# Fitting an antibody to a loop and strand surface of a DUF2577 protein

This site on a DUF2577 domain-containing protein from Bacillaceae posed a mixed chemical problem. An aspartate, an asparagine and a phenylalanine sat side by side in a loop, near strands bearing isoleucines, so a binder had to cover hydrophobic surface without leaving polar groups unpaired.

Target sequence: MSRLEGNGASRFIQLMQQHGHNKDIDIIVGTITAAPPDIKLRLPGDNFDLDKDDVIVADKVAQELAEGDAVIVLIANNEQQYYIIDKAVTY

Starting antibody Fv: VH: QVQLKESGPDLVQPSQTLSLTCTVSGFSVTDQAVHWVRQPPGKGLEWVGTLYSYGATLYNSALKSRLSISRDTSKNQVFLKLSSLETEDTAMYYCTRGLEGESLVHVFGYWGQGTSVTVSS VL: DIQMTQTTSSLSASLGDRVTFSCRASQDIDKYLNWYQQKPDGTVKLLIFYASSLHSGVPSRFSGSGSGTDYSLTIANLEQEDFATYFCQQDSSRQLTFGSGTKLEIK

Co-folded model of the target and the binder:
């Protein structure tokens, strides 16, 4: 909880301000199926992975990602781009 | 009872934008993905695109530059817009739903009856 | 993109026959292969998913098999309603693709 209010929350707000307020953005939790640099991301329901051409990873977490990690993904539907902004935990 | 029904114009002119509606019942568009598939006369089936339950889209790369798929969750409707129409876009257009469960989103388990669209001057 | 090949465009058969439809993928699709039936009036329904799993409500005379790049759909004891066109489709890659279809005609 306190970590979400710290670096993660601050970066999320900055990303929203940078991209403006009139974009459609969706949020989902995905799974890392291969670590960077040849990163692969699985979205719920798919039989295939997204790869490095589909994703942009927040610099802070890029070297911390491992296979099996749950990650918070922002989806910019107009541009078909997937932004991995941090690891996810649920309790 | 899962049902999907396509509606829209049956005749449109080249260079115009096609607008189709898929009205669904028996499930929410926020719970299950909805897909568009088309079939030109006398030809096979072609996947057009997918609108995931969480709002993301996936498009056939050949159509991507002219294609927009969206929804109105309060009306339980999914929309297809295809701009800069060509005669080759003449087809039967279907909306479909995947199966429930892991790895089954792109198994087209439920189909509408389809709606015929002719692109002609 | 993964090309799905159904080499045979049409088959002829009689009521009560057993027929087999073939579908080949241009690369390994790991059984992410689905079969659909399209009736002459244009209605489409799912028959088989994941190569061999029978969809709910589909008669047991339909079966699917295969792995890797080669897949088959078999209909035993053909009935009048089975004369239709059959399509395979892969959901192994992000560009979903169908085969060109095989029409089953009455002999």
């Amino acid at each position: 909880m306190s970590r979400l209010e710290g670096n993660g929350a601050s970066r999320f707000i900055q990303l929203m301000q940078q991209h403006g307020h009139n974009k459609d953005i969706d949020i989902i939790v995905g799974t890392i199926t291969a670590a960077p640099p040849d990163i692969k991301l699985r979205l719920p329901g798919d039989n295939f992975d997204l790869d490095k051409d589909d994703v942009i990873v927040a610099d802070k977490v890029a070297q911390e990602l491992a296979e099996g990690d749950a990650v918070i993904v922002l989806i910019a539907n107009n541009e078909q781009q997937y932004y991995i902004i941090d690891k996810a935990v649920t309790y | 009872q899962v049902q999907l029904k396509e509606s829209g114009p049956d005749l449109v002119q080249p260079s115009q934008t096609l607008s189709l509606t898929c009205t669904v019942s028996g499930f929410s568009v926020t719970d299950q993905a909805v897909h568009w598939v088309r079939q030109p006369p006398g030809k096979g089936l072609e996947w057009v695109g997918t609108l995931y339950s969480y709002g993301a889209t996936l498009y056939n790369s050949a159509l991507k530059s002219r294609l927009s798929i969206s929804r109105d969750t309060s009306k339980n409707q999914v929309f297809l817009k295809l701009s800069s129409l060509e005669t080759e876009d003449t087809a039967m257009y279907y909306c479909t739903r995947g199966l429930e469960g892991e790895s089954l989103v792109h198994v087209f388990g439920y189909w509408g009856q389809g709606t015929s669209v002719t692109v002609s001057s | 993109d993964i090309q799905m090949t159904q080499t045979t465009s049409s088959l002829s058969a009689s009521l009560g026959d057993r027929v087999t439809f073939s579908c080949r993928a241009s690369q390994d699709i790991d059984k992410y292969l689905n079969w659909y039936q399209q009736k002459p009036d244009g209605t489409v329904k799912l028959l088989i998913f994941y190569a061999s799993s029978l969809h709910s409500g589909v008669p047991s005379r339909f079966s699917g098999s295969g792995s890797g790049t080669d897949y088959s759909l078999t209909i035993a004891n053909l009935e009048q309603e089975d004369f239709a066109t059959y399509f395979c489709q892969q959901d192994s890659s992000r560009q979903l693709t169908f085969g060109s279809g095989t029409k089953l005609e009455i002999k």

Every structure and every statement about binding here came from prediction, not measurement. Residues are numbered sequentially along each chain, not by an antibody convention. Each mutant was built on and compared with the working design, the best one up to that point.

## CDR-H2 and the flanking loops

The first mutant combined heavy-chain Y54H+L104V with light-chain R94F. Heavy-chain Tyr54 had rested against target Ile28, Leu43 and Ile75, and heavy-chain Leu104 had grazed target Gly45. Light-chain Arg94 had covered target Phe48 and formed a salt bridge with Asp54. Computed binding went down sharply, and no reliable pose emerged. Lost hydrophobic packing and a lost charge pair were both plausible causes.

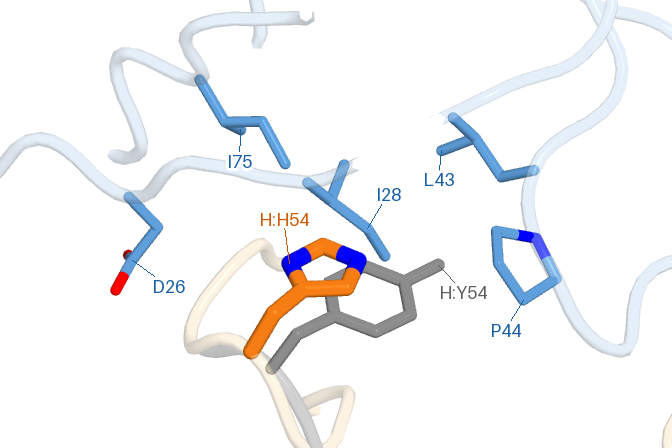
Heavy-chain Y54H is overlaid on the earlier pose near target Ile28, Leu43 and Ile75, with the old side chain gray, the new one orange and target residues blue. The close-ups each come from a single predicted structure, whose polar contacts are dashed; the description keeps to bonds found in a majority of the models.

Heavy-chain Y59H changed a tyrosine that only brushed target Gln80. The mutant ranked about level and was not kept. The histidine packed against Gln80 and hydrogen-bonded to it, but heavy-chain Thr57 lost a hydrogen bond to the same residue, suggesting an even trade.

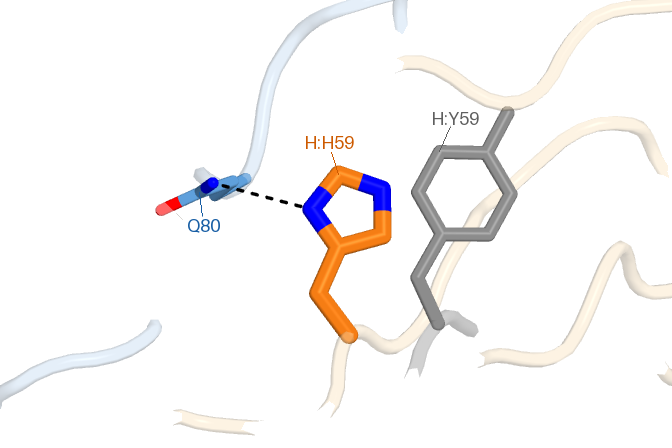
Heavy-chain Y59H is shown beside target Gln80.

Next came heavy-chain Y52K+Y59H with light-chain S92L. Heavy-chain Tyr52 had packed against and hydrogen-bonded to target Asp46, while Tyr59 lay near target Gln80 and light-chain Ser92 skimmed target Asn47 and Phe48. This mutant outperformed the start in silico and became the working design. In the heavy chain, Lys52 formed a salt bridge with target Asp46, His59 bonded to target Gln80, and Tyr54 gained a hydrogen bond to the target's Pro44 backbone. The new leucine stayed peripheral, and some contacts with target Asn47 and Phe48 were lost elsewhere. The charge pair seemed the likeliest benefit, although Y52K was never tested alone.

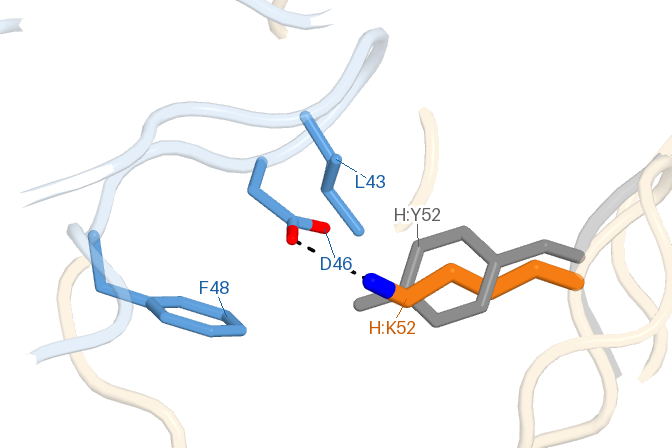
Heavy-chain Y52K is shown with target Leu43, Asp46 and Phe48.

Heavy-chain Y54W+E102M was paired with light-chain Y32K. Heavy-chain Tyr54 had occupied the hydrophobic patch beside target Pro44, heavy-chain Glu102 had grazed target Gly45 and Asp46, and light-chain Tyr32 had leaned on target Asn47. The predicted effect was strongly negative, with no dependable pose. Tryptophan may have been too bulky, or lysine a poor substitute for a flat ring.

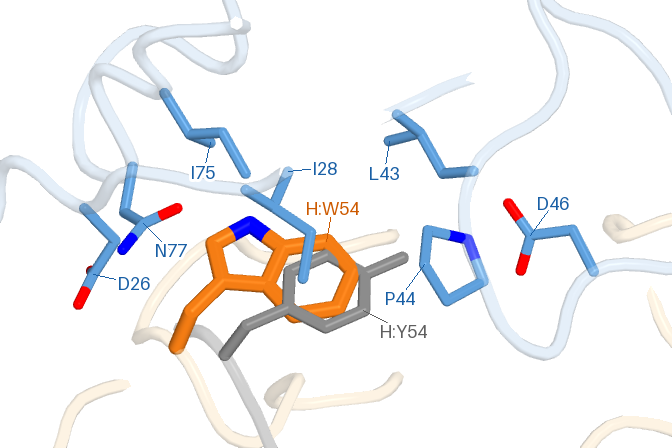
Heavy-chain Y54W is overlaid on the earlier pose near target Ile28, Pro44 and Ile75.

Heavy-chain G55Y+V105L came with light-chain R94K. The glycine had lightly touched target Asp26 and Asn77, the valine had sat against Gly45, and the arginine had engaged Phe48 and Asp54. The mutant ranked far lower. The new tyrosine reached target Asp24 and hydrogen-bonded to Asn77, and the lysine kept the arginine's partners, but the leucine only skimmed Gly45 and Asp46. Looser packing there may have contributed, though the contacts did not clearly explain so large a fall.

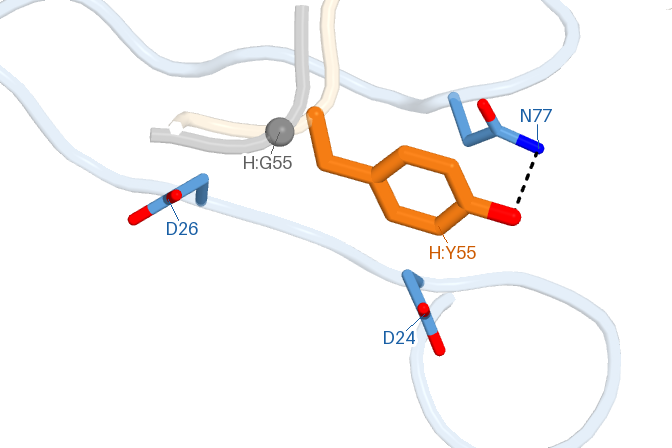
Heavy-chain G55Y is shown with target Asp24, Asp26 and Asn77.

## Around the target's Gly45 to Phe48 loop

Heavy-chain L58V with light-chain D91H altered a leucine lying against target Phe48 and an aspartate joined to target Asn47 by a backbone hydrogen bond. The mutant was predicted to bind much more weakly and could not be placed with confidence. Valine may have fallen short of the phenyl ring, or histidine may have crowded the loop.

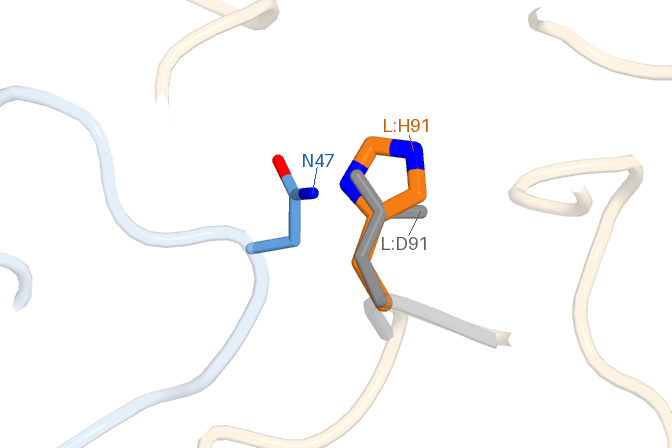
Light-chain D91H is overlaid on the earlier pose beside target Asn47.

Heavy-chain T57L was combined with light-chain Y32W+D91V. The threonine had hydrogen-bonded to target Gln80, and both light-chain residues had contacted target Asn47. Computed binding dropped steeply, leaving no trustworthy pose. More hydrophobic side chains probably suited these amides poorly, but the replacements could not be judged separately.

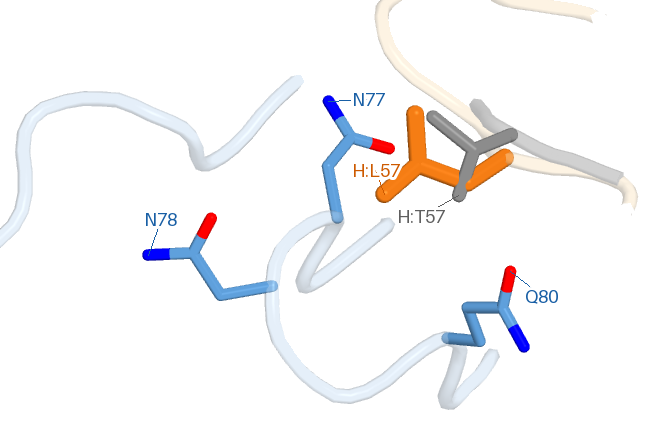
Heavy-chain T57L is overlaid on the earlier pose near target Asn77, Asn78 and Gln80.

Heavy-chain V105R replaced the CDR-H3 valine that rested on target Gly45. It underperformed badly in silico, with no settled pose. Since glycine has no side chain, the valine had been packing directly against backbone, where a long, charged arginine probably could not fit.

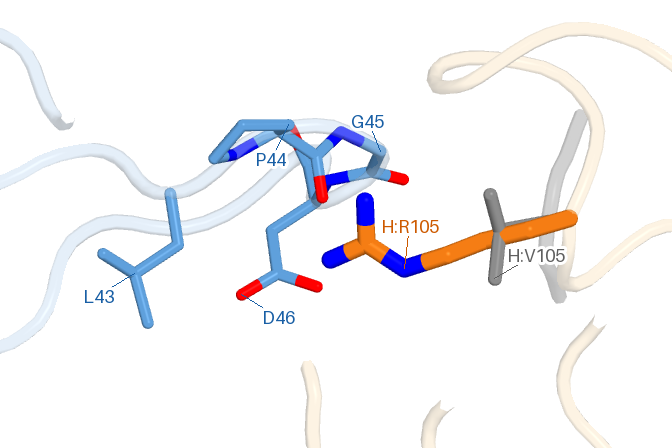
Heavy-chain V105R is overlaid on the earlier pose near target Pro44, Gly45 and Asp46.

Light-chain S93G removed a CDR-L3 side chain at a position in marginal contact with target Phe48. The mutant ranked higher and was carried forward. The glycine remained just as peripheral, and heavy-chain Ala56 lost its packing against target Tyr82, so the contacts did not explain the gain. Added backbone freedom was one possibility.

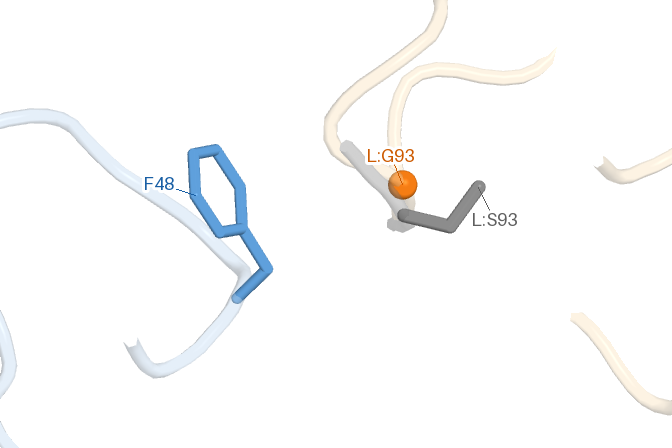
Light-chain S93G is shown beside target Phe48.

Heavy-chain S103A with light-chain R94K changed a serine that shared a backbone hydrogen bond with target Asn47, and the arginine spanning target Phe48 and Asp54. The predicted effect was negative. The lysine preserved both interactions, whereas the alanine lost the hydrogen bond. Heavy-chain Ala56 regained target Tyr82, and heavy-chain Arg71 paired with target Asp26. The missing bond may have outweighed these gains, though lysine could also have been an imperfect stand-in for arginine.

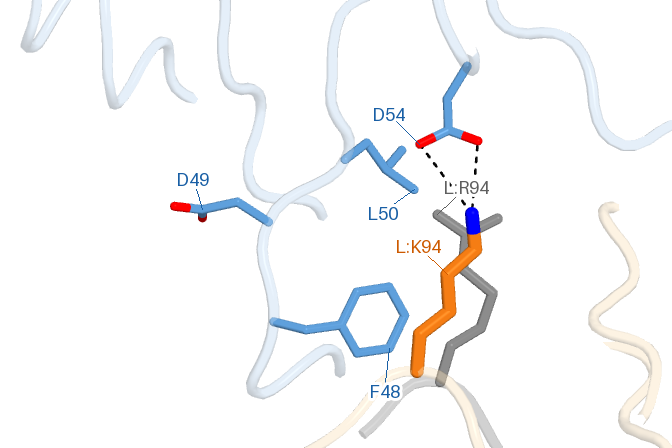
Light-chain R94K is shown with target Phe48 and Asp54.

## The Ile28 and Ile75 patch

In heavy-chain A56L+E102Y, the original alanine had nestled against target Ile75, and the glutamate had brushed target Pro44 and Gly45. Predicted binding was far weaker, and the pose became uncertain. Either larger side chain might have held the surfaces apart.

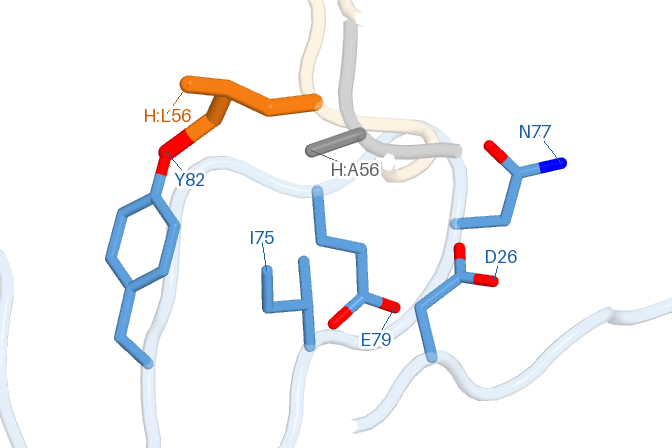
Heavy-chain A56L is overlaid on the earlier pose near target Ile75, Asn77 and Tyr82.

Heavy-chain Y54H returned, now with light-chain L92F. In this working design the tyrosine lay against target Ile28 and Ile75, and the leucine against target Asn47. The mutant ranked much lower, without a credible pose. Both mutants containing Y54H had now fared poorly, suggesting that a smaller, more polar ring did not suit the patch, although neither isolated it.

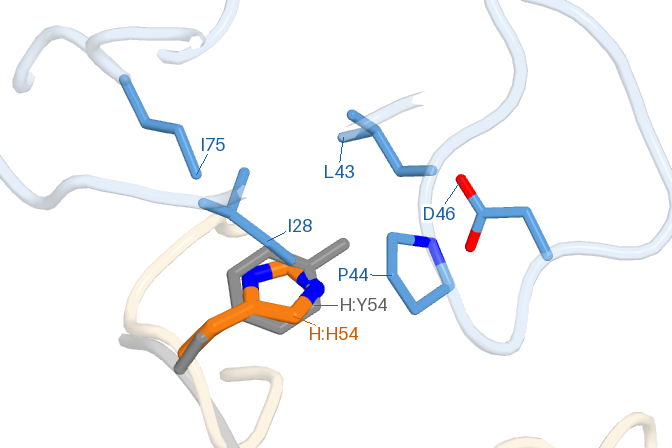
Heavy-chain Y54H is shown with target Ile28, Leu43 and Ile75.

## CDR-H1 and the other partners of the target loop

Heavy-chain A33F put a ring where alanine had made no consistent target contact. Computed binding was essentially unchanged, and the working design stayed as it was. The phenylalanine just reached target Pro44, Gly45 and Asp46, while heavy-chain Ser103 lost its backbone hydrogen bond with target Asn47, perhaps cancelling any benefit.

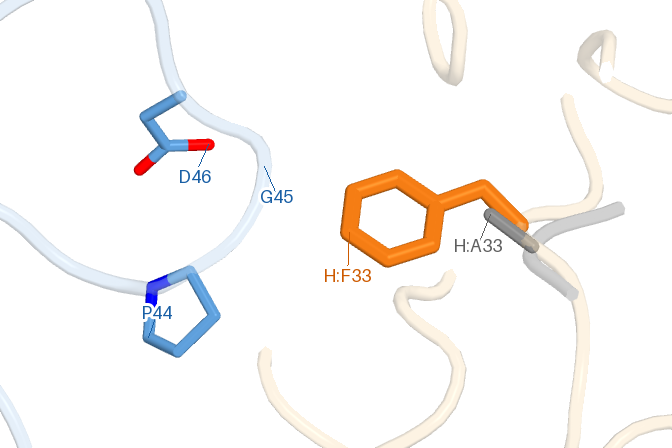
Heavy-chain A33F is shown with target Pro44, Gly45 and Asp46.

Heavy-chain A33F was then joined by light-chain D91N, at the aspartate that shared a backbone hydrogen bond with target Asn47. This mutant was predicted to bind more tightly, and both replacements were kept. The asparagine retained that bond, and the phenylalanine's contacts stayed slight. Heavy-chain Thr57 and His106 gained hydrogen bonds to target Gln80 and Asp46, respectively. Because A33F alone had been neutral, the gain pointed to D91N, by itself or together with the ring. Removing a negative charge near an acidic loop may have eased repulsion.

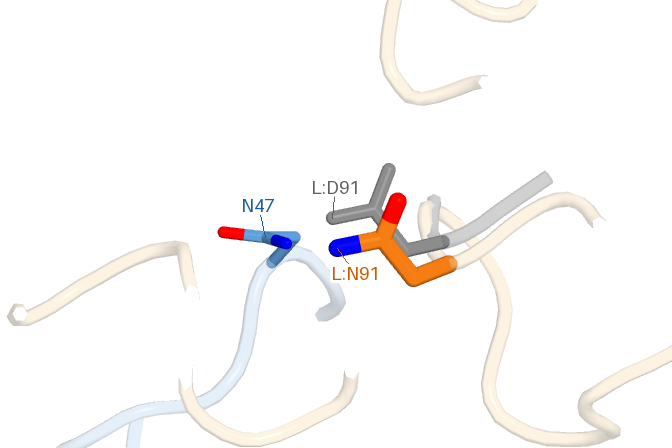
Light-chain D91N is shown beside target Asn47.

Heavy-chain Y54R was tried with light-chain Y32H+G93T. Heavy-chain Tyr54 had covered the hydrophobic patch and bonded to the target's Pro44 backbone. Light-chain Tyr32 had rested on target Asn47, and light-chain Gly93 had grazed target Phe48. The mutant underperformed by a wide margin in silico and gave no reliable pose. Placing a charge on the hydrophobic patch was a likely cost, though the light-chain replacements may have added to it.

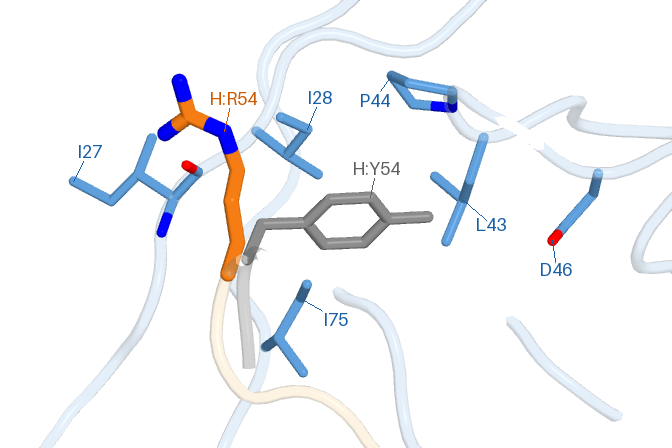
Heavy-chain Y54R is overlaid on the earlier pose near target Ile28, Leu43 and Ile75.

Heavy-chain L58Y enlarged the leucine that met target Phe48. Computed binding went down markedly. The tyrosine still touched Phe48 and added packing and a hydrogen bond with target Asp46, but heavy-chain His106 lost its own bond to that aspartate. The larger ring probably disturbed the polar arrangement there.

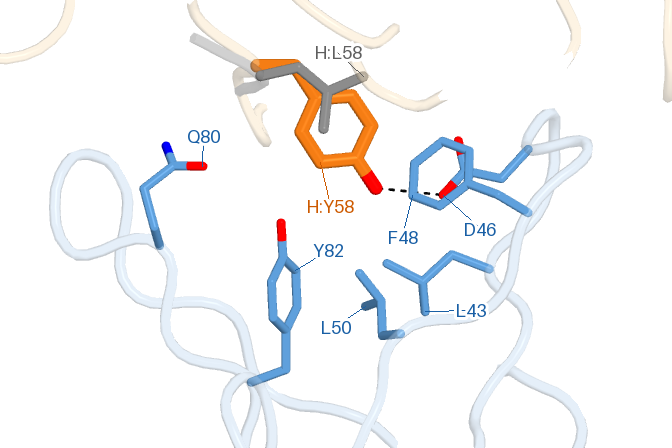
Heavy-chain L58Y is shown with target Asp46, Phe48 and Leu50.

## The whole interface

The best design carried heavy-chain A33F+Y52K+Y59H and light-chain D91N+S92L+S93G. It ranked far higher than the start, and its interface was predicted with moderate confidence.

Final sequences: VH: QVQLKESGPDLVQPSQTLSLTCTVSGFSVTDQFVHWVRQPPGKGLEWVGTLKSYGATLHNSALKSRLSISRDTSKNQVFLKLSSLETEDTAMYYCTRGLEGESLVHVFGYWGQGTSVTVSS VL: DIQMTQTTSSLSASLGDRVTFSCRASQDIDKYLNWYQQKPDGTVKLLIFYASSLHSGVPSRFSGSGSGTDYSLTIANLEQEDFATYFCQQNLGRQLTFGSGTKLEIK

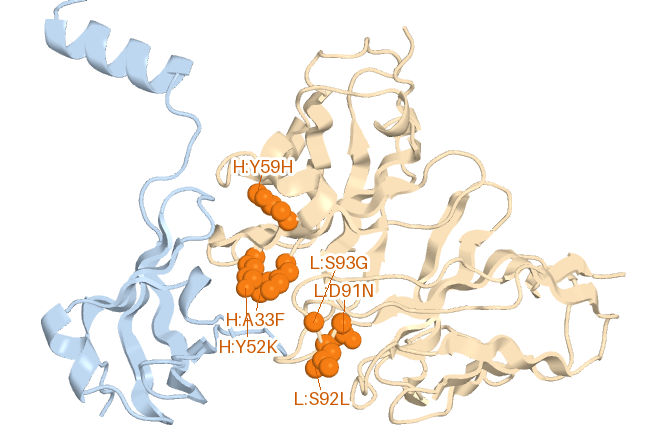
The final complex is shown with the target pale blue, the binder pale orange and side chains that differ from the start as orange spheres.

The predictions favored closely fitted hydrophobic contacts from the heavy chain: Tyr54 over target Ile28, Leu43, Pro44 and Ile75, a small Ala56 against target Ile75, Leu58 against target Phe48, and a compact Val105 on target Gly45. Only Leu58 and Val105 were supported by single replacements.

Around these, the predictions favored positive or neutral polar partners. Heavy-chain Lys52 and His106 met target Asp46, heavy-chain Thr57 met target Gln80, and light-chain Arg94 paired with target Asp54 while covering Phe48. Heavy-chain Ser103 and light-chain Tyr32 and Asn91 surrounded target Asn47, with glycine preferred to serine at light-chain position 93. The changes to avoid, as modelled, were extra bulk or charge at the snug hydrophobic positions and nonpolar replacements for the partners of the target's amides.